Biochemist: How does a binder grip a surface where charged side chains, hydroxyls and exposed loop backbone lie beside hydrophobic patches? Polar groups that lose their water need new partners, while nonpolar ones need a close fit. That is the problem at this site on a lipocalin-like domain-containing protein from a Saprospiraceae bacterium.

The target sequence is: MRIVVLCLFVLTLVSCNRDPHVSSAMVVGAWEVVSAERNGKETETLNGAYFEFGDNGTMTSNYLGEDETSLFSVNDAMIKQVRPDQSEIDFKVEKMIPDTMILATSIQTIPFRFVMRKINSEHEAN

The starting design, a 63-residue minibinder, is: NRERRRLLYRYLYFYLLDKAKEAIEKFAKENGGISEKVREEILRAISNILWAILEDELDRAAQ

The predicted pose of the binder on its target:
Amino acid sequence: MRIVVLCLFVLTLVSCNRDPHVSSAMVVGAWEVVSAERNGKETETLNGAYFEFGDNGTMTSNYLGEDETSLFSVNDAMIKQVRPDQSEIDFKVEKMIPDTMILATSIQTIPFRFVMRKINSEHEAN
Amino acid sequence: NRERRRLLYRYLYFYLLDKAKEAIEKFAKENGGISEKVREEILRAISNILWAILEDELDRAAQ
């Protein structure tokens, strides 16, 4: 009896996969970083960074310190950025609701996490 | 002017880190190699120190 209960408990822990549903249409738009973490520690240095994802597969952002236009694609709750030098940065979408997106990535082995709020919508209330 | 400092410090961090990586790889090539693990540890140390310096400067400007 106790071994069966332990196995059921372990199985339930393993089956807790709750990646959000993410489509490119949900990502398209302009977003602003309202809080962030680097290496698990809160930082304001990334606050106010913007991400603009176009419906043409391009993105523009200053999160790396300069305005830069890249390519992006969305697949399986992942956003892949391809920079002009062909380097790639993968963002895991940890949360996606209409006005909030949370992204996690690793840049040169350092984990970063961005909490972002949507700032422009062409289809909102106009 | 805090928004402009944040933008500048993002730029400095990523720019200098990229230059540090280039310098480490050039040194390794010219001197018979440095293991990938040691290169990563050096770059990680530089990254953490640089970020801490820039964060302290940003915090001091707020006071």

Structural biologist: The binder meets that surface with two helices. All structures and outcomes here are computed predictions about the interface, not measurements. Each step is compared with the working design, meaning the best so far, and only improvements are carried forward.

Biochemist: What does Tyr11→Phe do in the binder's first helix?

Structural biologist: Predicted binding is essentially unchanged, so tyrosine stays. Either ring rests against target Gly65 and Glu66, suggesting that the hydroxyl adds little.

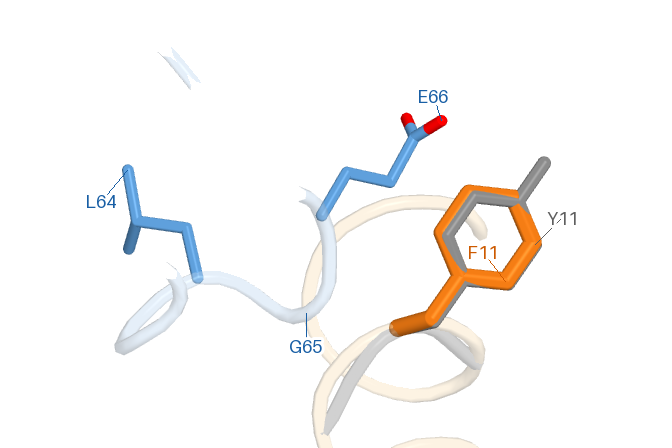
Binder Tyr11→Phe, with the old side chain gray, the new one orange, and target Leu64, Gly65 and Glu66 blue. In every panel, a dashed line is a polar contact in that particular model; the description keeps to bonds found in a majority of the models.

Biochemist: And Glu55→Ile, in the second helix?

Structural biologist: Computed binding goes down sharply. Glutamate hydrogen-bonds to target Thr43 and Thr45, whereas isoleucine only leans on Thr45. Binder Asp59 picks up hydrogen bonds nearby, but binder Arg2 loses its salt bridge to target Glu44. The threonine hydroxyls probably need a well-placed acceptor.

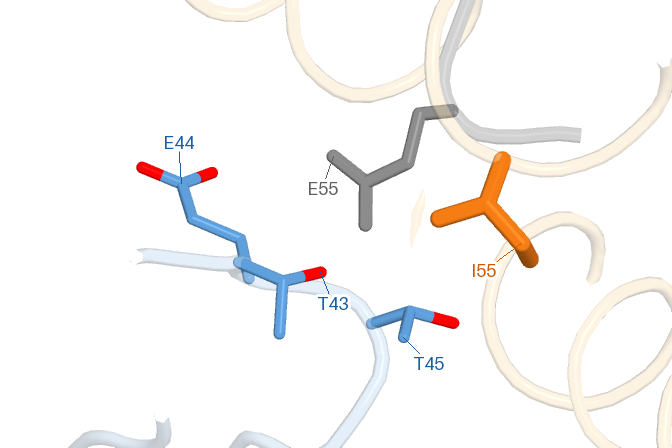
Glu55→Ile beside target Thr43, Glu44 and Thr45.

Biochemist: What about Tyr11→His, Leu17→Phe and Leu58→Gln together?

Structural biologist: Predicted binding is weaker. His11 adds a hydrogen bond to target Glu66, Phe17 keeps the contact with target Gln108, and Gln58 trades contact with target Glu44 for a hydrogen bond to Thr45. Elsewhere, binder Arg6 loses its salt bridge to Glu44. No single change can be blamed.

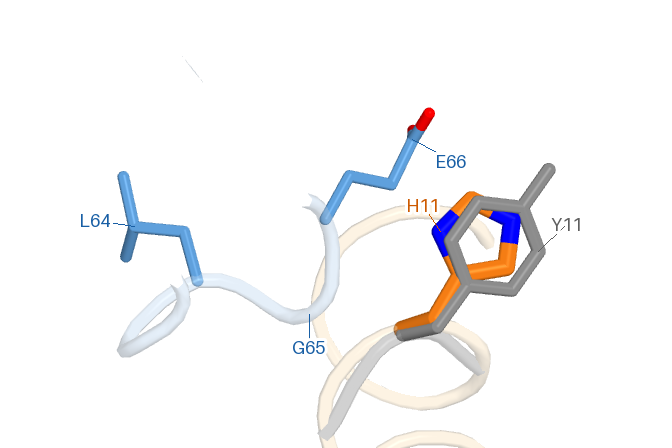
Tyr11→His beside target Leu64, Gly65 and Glu66.

Biochemist: How does Arg6→Trp fare in the first helix?

Structural biologist: It is computed to be strongly unfavorable. Arginine pairs with target Glu44, lies against Thr45 and hydrogen-bonds to the Asn47 backbone. Tryptophan only grazes them, and a rigid, neutral ring seems a poor substitute for a flexible cation.

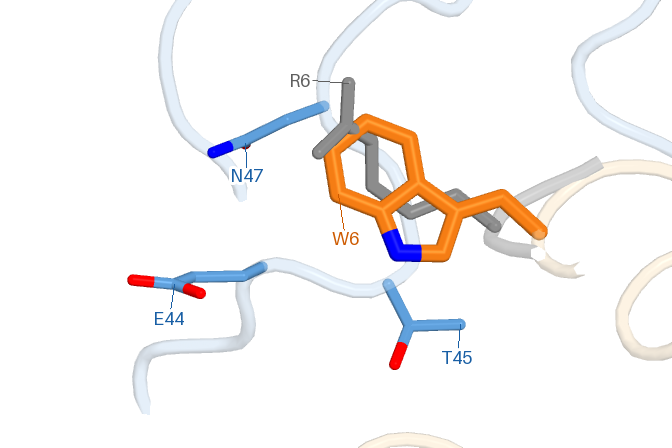
Arg6→Trp with target Glu44, Thr45 and Asn47.

Biochemist: And Tyr13→His, further along that helix?

Structural biologist: Predicted binding is improved, and His13 enters the working design. Tyrosine's hydrogen bond to target Arg38 disappears, with histidine hardly reaching that residue. Meanwhile binder Arg6 settles against target Glu44, and binder Trp51 gains a hydrogen bond to target Thr43. The benefit may be indirect, since histidine's own contacts don't explain it.

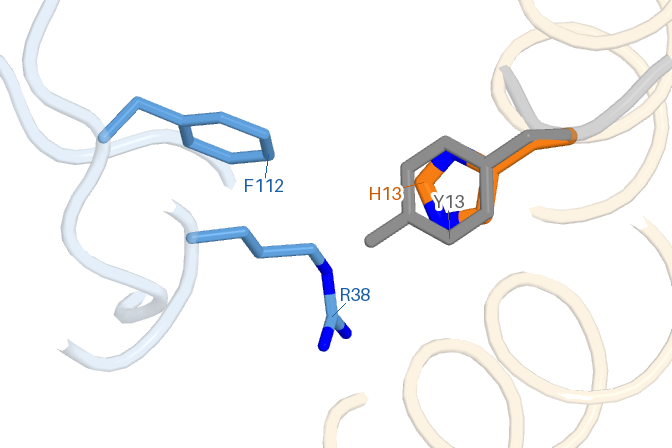
Tyr13→His near target Arg38 and Phe112.

Biochemist: What follows from Leu58→Arg, late in the second helix?

Structural biologist: Predicted binding is much weaker. Leucine sits against target Glu44, while arginine makes little contact and no salt bridge, despite its opposite charge. Binder Arg6 also loses its bridge to Glu44, so the added cation may disturb an existing pairing.

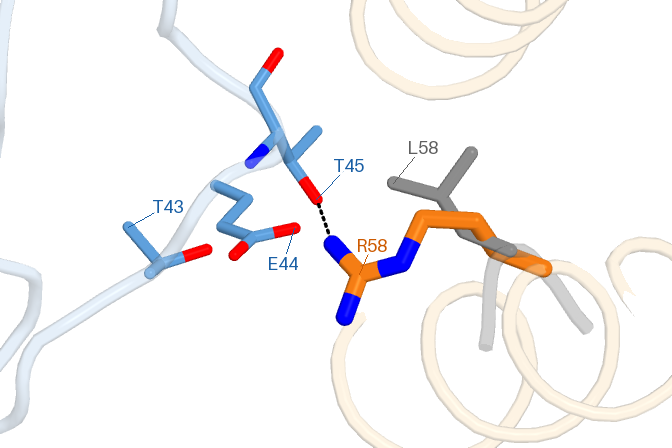
Leu58→Arg beside target Thr43, Glu44 and Thr45.

Biochemist: What about Leu7→Asp in the first helix?

Structural biologist: Computed binding drops steeply. Leucine's contacts with target Asn62 and Gly65 give way to a hydrogen bond with Asn62. That probably fails to repay the cost of taking a carboxylate partly out of water beside a loop carrying target Glu66.

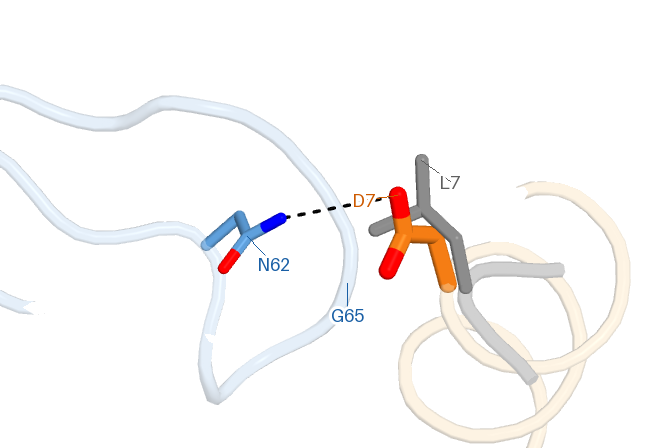
Leu7→Asp with target Asn62 and Gly65.

Biochemist: Suppose a step combines Glu3→Gln, Lys21→Ala and Arg44→His.

Structural biologist: Predicted binding is stronger, and all three join the working design. In the second helix, His44 keeps arginine's hydrogen bond to target Thr109 and contact with Ile110, while also nestling against Thr109 and bonding to its backbone. Binder Asp18 and Leu43 gain contacts with target Gln108. Before and after, position 3 has no steady partner and position 21 only brushes Gln108. A closer fit to this loop is plausible, but no change is isolated.

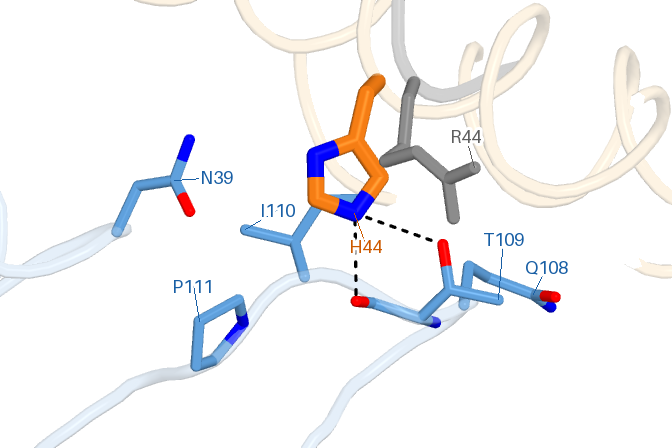
Arg44→His with target Gln108, Thr109, Ile110 and Pro111.

Biochemist: How do Leu7→Asn, Arg39→Leu and Asp59→Asn do?

Structural biologist: Together they reduce predicted binding. Asn7 scarcely meets target Asn62 and Gly65, and Leu39 loses arginine's hydrogen bond to target Gln108. Asn59 removes a negative charge near target Glu44, but any relief appears to be outweighed.

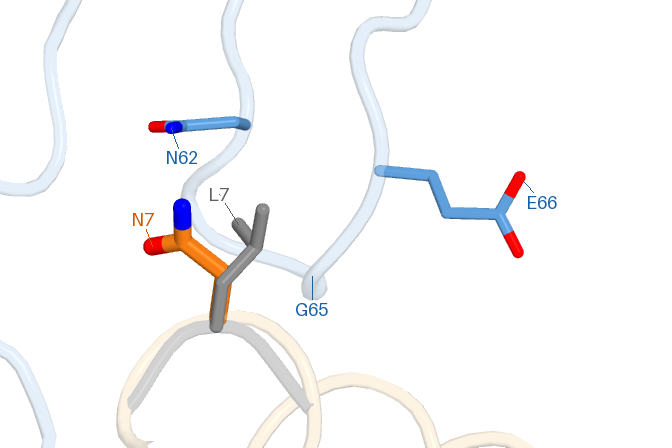
Leu7→Asn beside target Asn62, Gly65 and Glu66.

Biochemist: And Leu7→Phe with Glu36→Lys and Glu40→Phe?

Structural biologist: That set is computed to be highly unfavorable. Phe7 shifts from target Asn62 toward Glu66, Lys36 loses a marginal contact with target Thr109, and Phe40 rests on Thr109 as glutamate does. Binder Arg10 and Leu43 lose contacts with target Asn47 and Gln108, respectively. The added bulk may shift the helices, though the cause is unresolved.

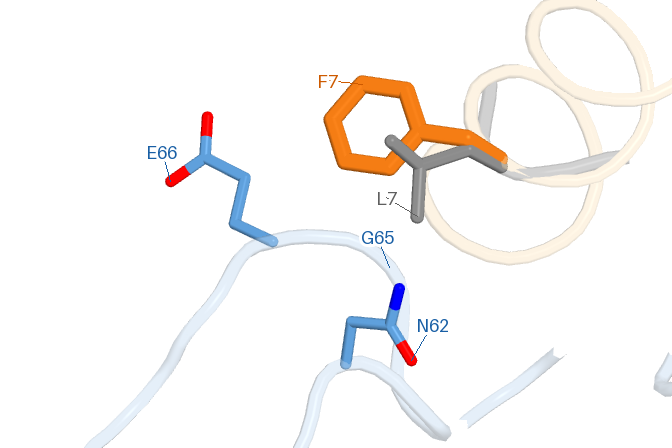
Leu7→Phe near target Asn62, Gly65 and Glu66.

Biochemist: What happens with Gln3→Tyr, Trp51→Tyr and Asp59→Tyr?

Structural biologist: Computed binding goes down. Trp51 spans target Arg38, Thr43, Thr45, Leu46 and Phe112. Tyr51 hydrogen-bonds to Thr45 but no longer reaches hydrophobic Leu46 and Phe112. Tyr3 gains a hydrogen bond to target Asn62, and Tyr59 finds no lasting partner. The smaller ring at 51 is a plausible cause, though it isn't tested alone.

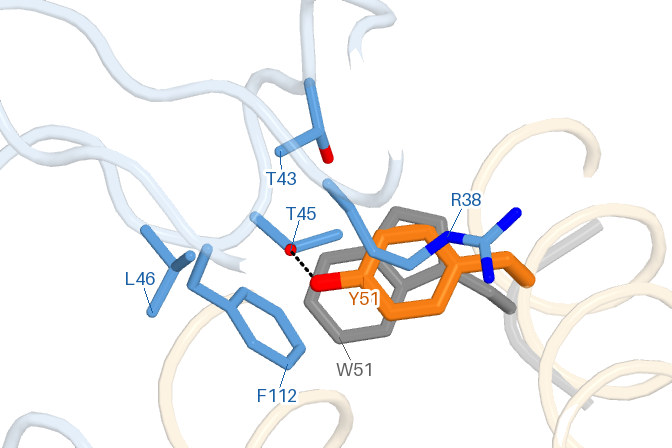
Trp51→Tyr among target Arg38, Thr43, Thr45, Leu46 and Phe112.

Biochemist: Take Arg2→Ala, Tyr9→Phe and Arg10→Phe, all in the first helix.

Structural biologist: Predicted binding is greatly reduced. Arg10 hydrogen-bonds to the target backbone at Thr45, Asn47 and Asn62. Phenylalanine lies among target Leu46, Tyr63, Leu64 and Phe112, but its ring cannot donate those bonds. Ala2 gives up the salt bridge to target Glu44, and Phe9 loses a faint contact with Thr45. Extra hydrophobic contact apparently cannot cover the combined polar losses.

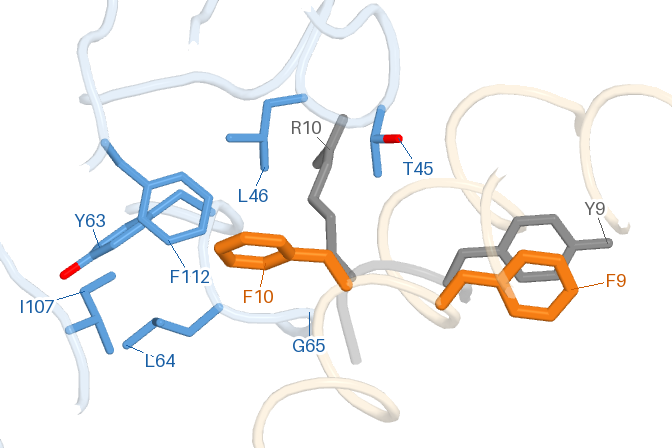
Arg10→Phe and Tyr9→Phe with target Thr45, Leu46, Tyr63, Leu64 and Phe112.

Biochemist: What does Leu7→Ala do?

Structural biologist: Predicted binding stays about level, and leucine is retained. Alanine loses target Asn62 and only skims Gly65, while binder Arg10 moves a backbone hydrogen bond from target Asn47 to Tyr63. Leucine's bulk thus seems dispensable, which points to charge as aspartate's problem here.

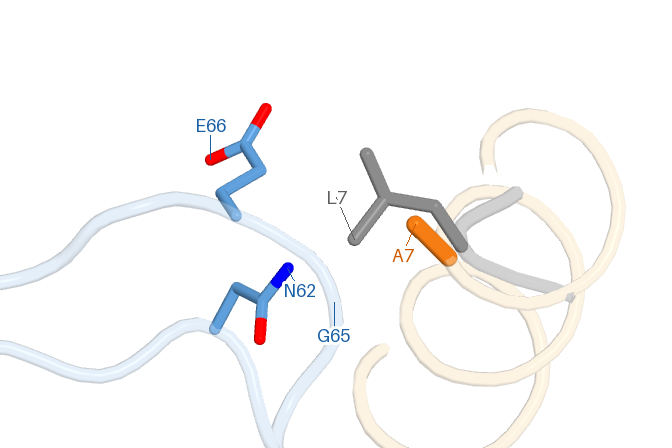
Leu7→Ala beside target Asn62, Gly65 and Glu66.

Biochemist: And Arg39→Leu by itself, in the second helix?

Structural biologist: It is computed to be unfavorable. The hydrogen bond to target Gln108 goes, as does binder Leu43's contact with that residue. Arginine probably helps hold this loop, and its removal could account for the decline when it accompanies changes at 7 and 59.

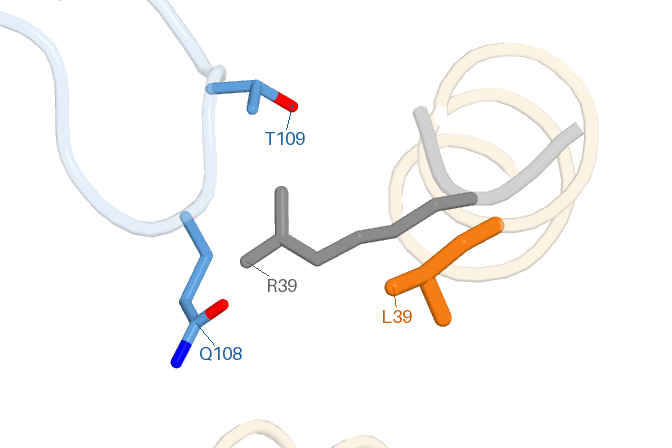
Arg39→Leu near target Gln108 and Thr109.

Biochemist: What comes of Arg2→Met, Arg6→Ala and Glu55→His?

Structural biologist: Computed binding falls a long way. The arginines' salt bridges to target Glu44 vanish, and His55 fails to reproduce glutamate's hydrogen bonds to target Thr43 and Thr45. That loop loses much of its polar support at once, so the individual costs cannot be separated.

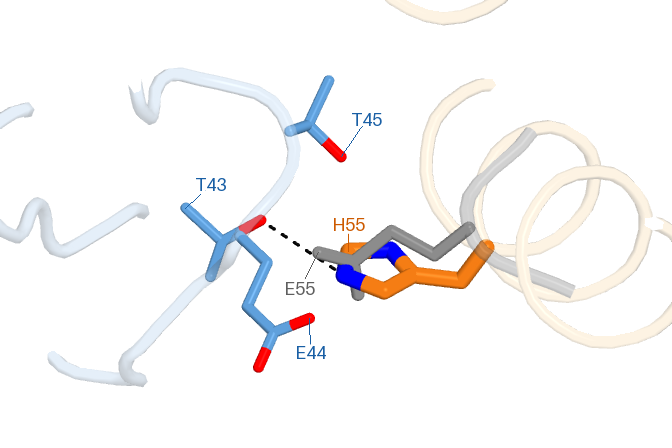
Glu55→His with target Thr43, Glu44 and Thr45.

Biochemist: How about Phe14→Met in the first helix?

Structural biologist: Predicted binding is far weaker. Phenylalanine fits against target Leu64, Ile107 and Phe112, while methionine keeps the aliphatic partners but loses Phe112. Binder Leu43 also parts from target Gln108. Hydrophobicity alone seems insufficient, and this patch probably prefers a broad aromatic ring.

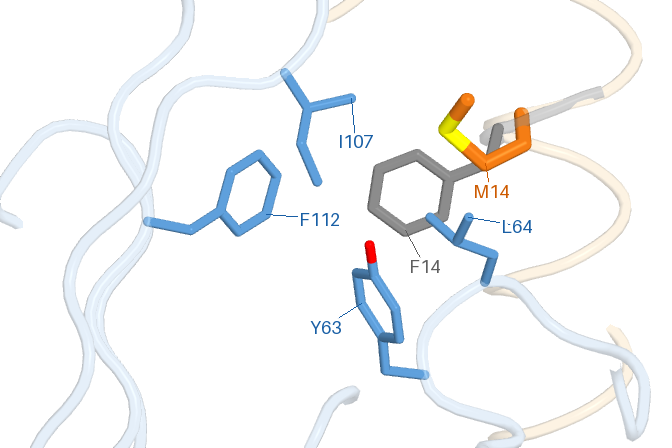
Phe14→Met among target Tyr63, Leu64, Ile107 and Phe112.

Biochemist: And Tyr9→Trp, Arg10→Ser and Arg39→Gln?

Structural biologist: There is a large loss in predicted binding. Serine is too short to recreate Arg10's bonds to the target backbone, Gln39 loses target Gln108, and Trp9 has no stable contact. Binder Arg2 and Arg6 also lose their bridges to target Glu44, suggesting that the combined disturbance spreads.

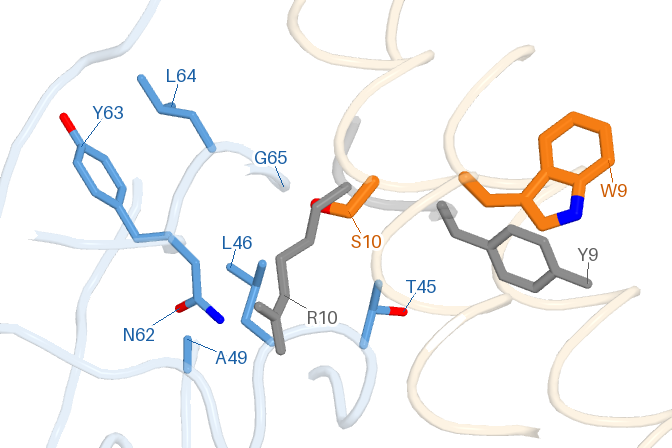
Arg10→Ser and Tyr9→Trp with target Thr45, Leu46, Ala49, Asn62 and Tyr63.

Biochemist: What about Arg5→Tyr, Leu7→Ala and Glu40→Lys?

Structural biologist: Computed binding hardly moves, so the working design stands. Neither residue at 5 engages the target steadily, Ala7 again just brushes target Gly65, and Lys40 keeps the contact with target Thr109 despite the reversed charge. These changes appear tolerated, although offsetting effects are possible.

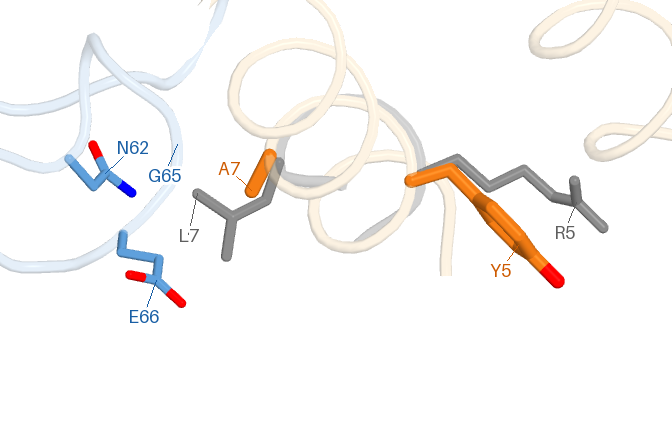
Leu7→Ala and Arg5→Tyr with target Asn62, Gly65 and Glu66.

Biochemist: And Tyr11→Arg, Glu40→Arg and Asn48→Ile?

Structural biologist: The combination is computed to be very unfavorable. Arg11 adds a salt bridge to target Glu66 and Arg40 still rests on target Thr109, but Ile48 loses asparagine's hydrogen bond to target Arg38. Binder Leu43 also leaves target Gln108. Depriving Arg38 of a partner may be costly, though this step cannot single that out.

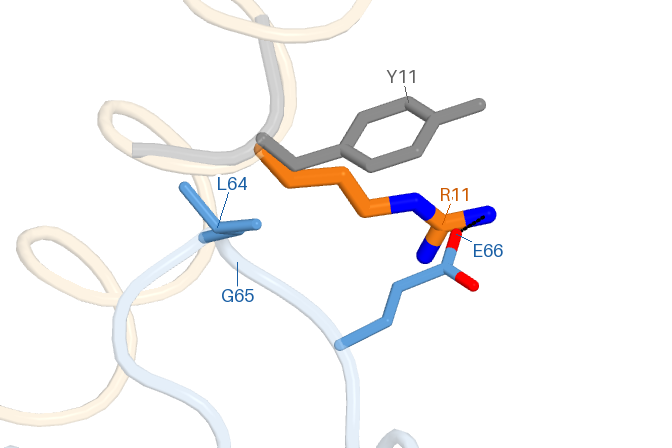
Tyr11→Arg beside target Leu64, Gly65 and Glu66.

Biochemist: Which design comes out best overall?

Structural biologist: The one carrying Glu3→Gln, Tyr13→His, Lys21→Ala and Arg44→His. Its predicted binding is much stronger than the starting design's, and its interface is modelled with confidence.

Its sequence is: NRQRRRLLYRYLHFYLLDKAAEAIEKFAKENGGISEKVREEILHAISNILWAILEDELDRAAQ

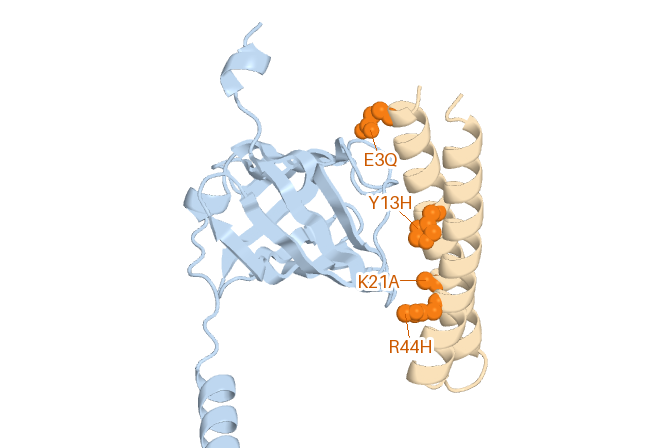
The final complex, with the target pale blue, the binder pale orange, and side chains that differ from the start as orange spheres.

Biochemist: So what does this target want from a binder?

Structural biologist: The predictions favor an aromatic center surrounded by well-placed polar groups. Binder Phe14 covers target Leu64, Ile107 and Phe112, while binder Trp51 reaches Leu46 and Phe112, and binder Arg10 donates hydrogen bonds to loop backbone. The case for Trp51 and Arg10 rests on contacts and combined changes.

The target's Thr43 to Thr45 loop is best served by arginine at binder position 6, and perhaps 2, with glutamate at 55 and leucine at 58. Its Gln108 to Ile110 stretch suits binder Arg39 and probably His44. Binder Ser47 and Asn48 supply polar partners for target Arg38, and histidine is preferred to tyrosine at binder position 13.

The binder has some latitude for alanine at 7 or phenylalanine at 11, and apparently at 5 and 40. The predictions argue against aspartate at 7, methionine at 14, arginine at 58, and hydrophobic replacements for the polar side chains at 6, 39 and 55.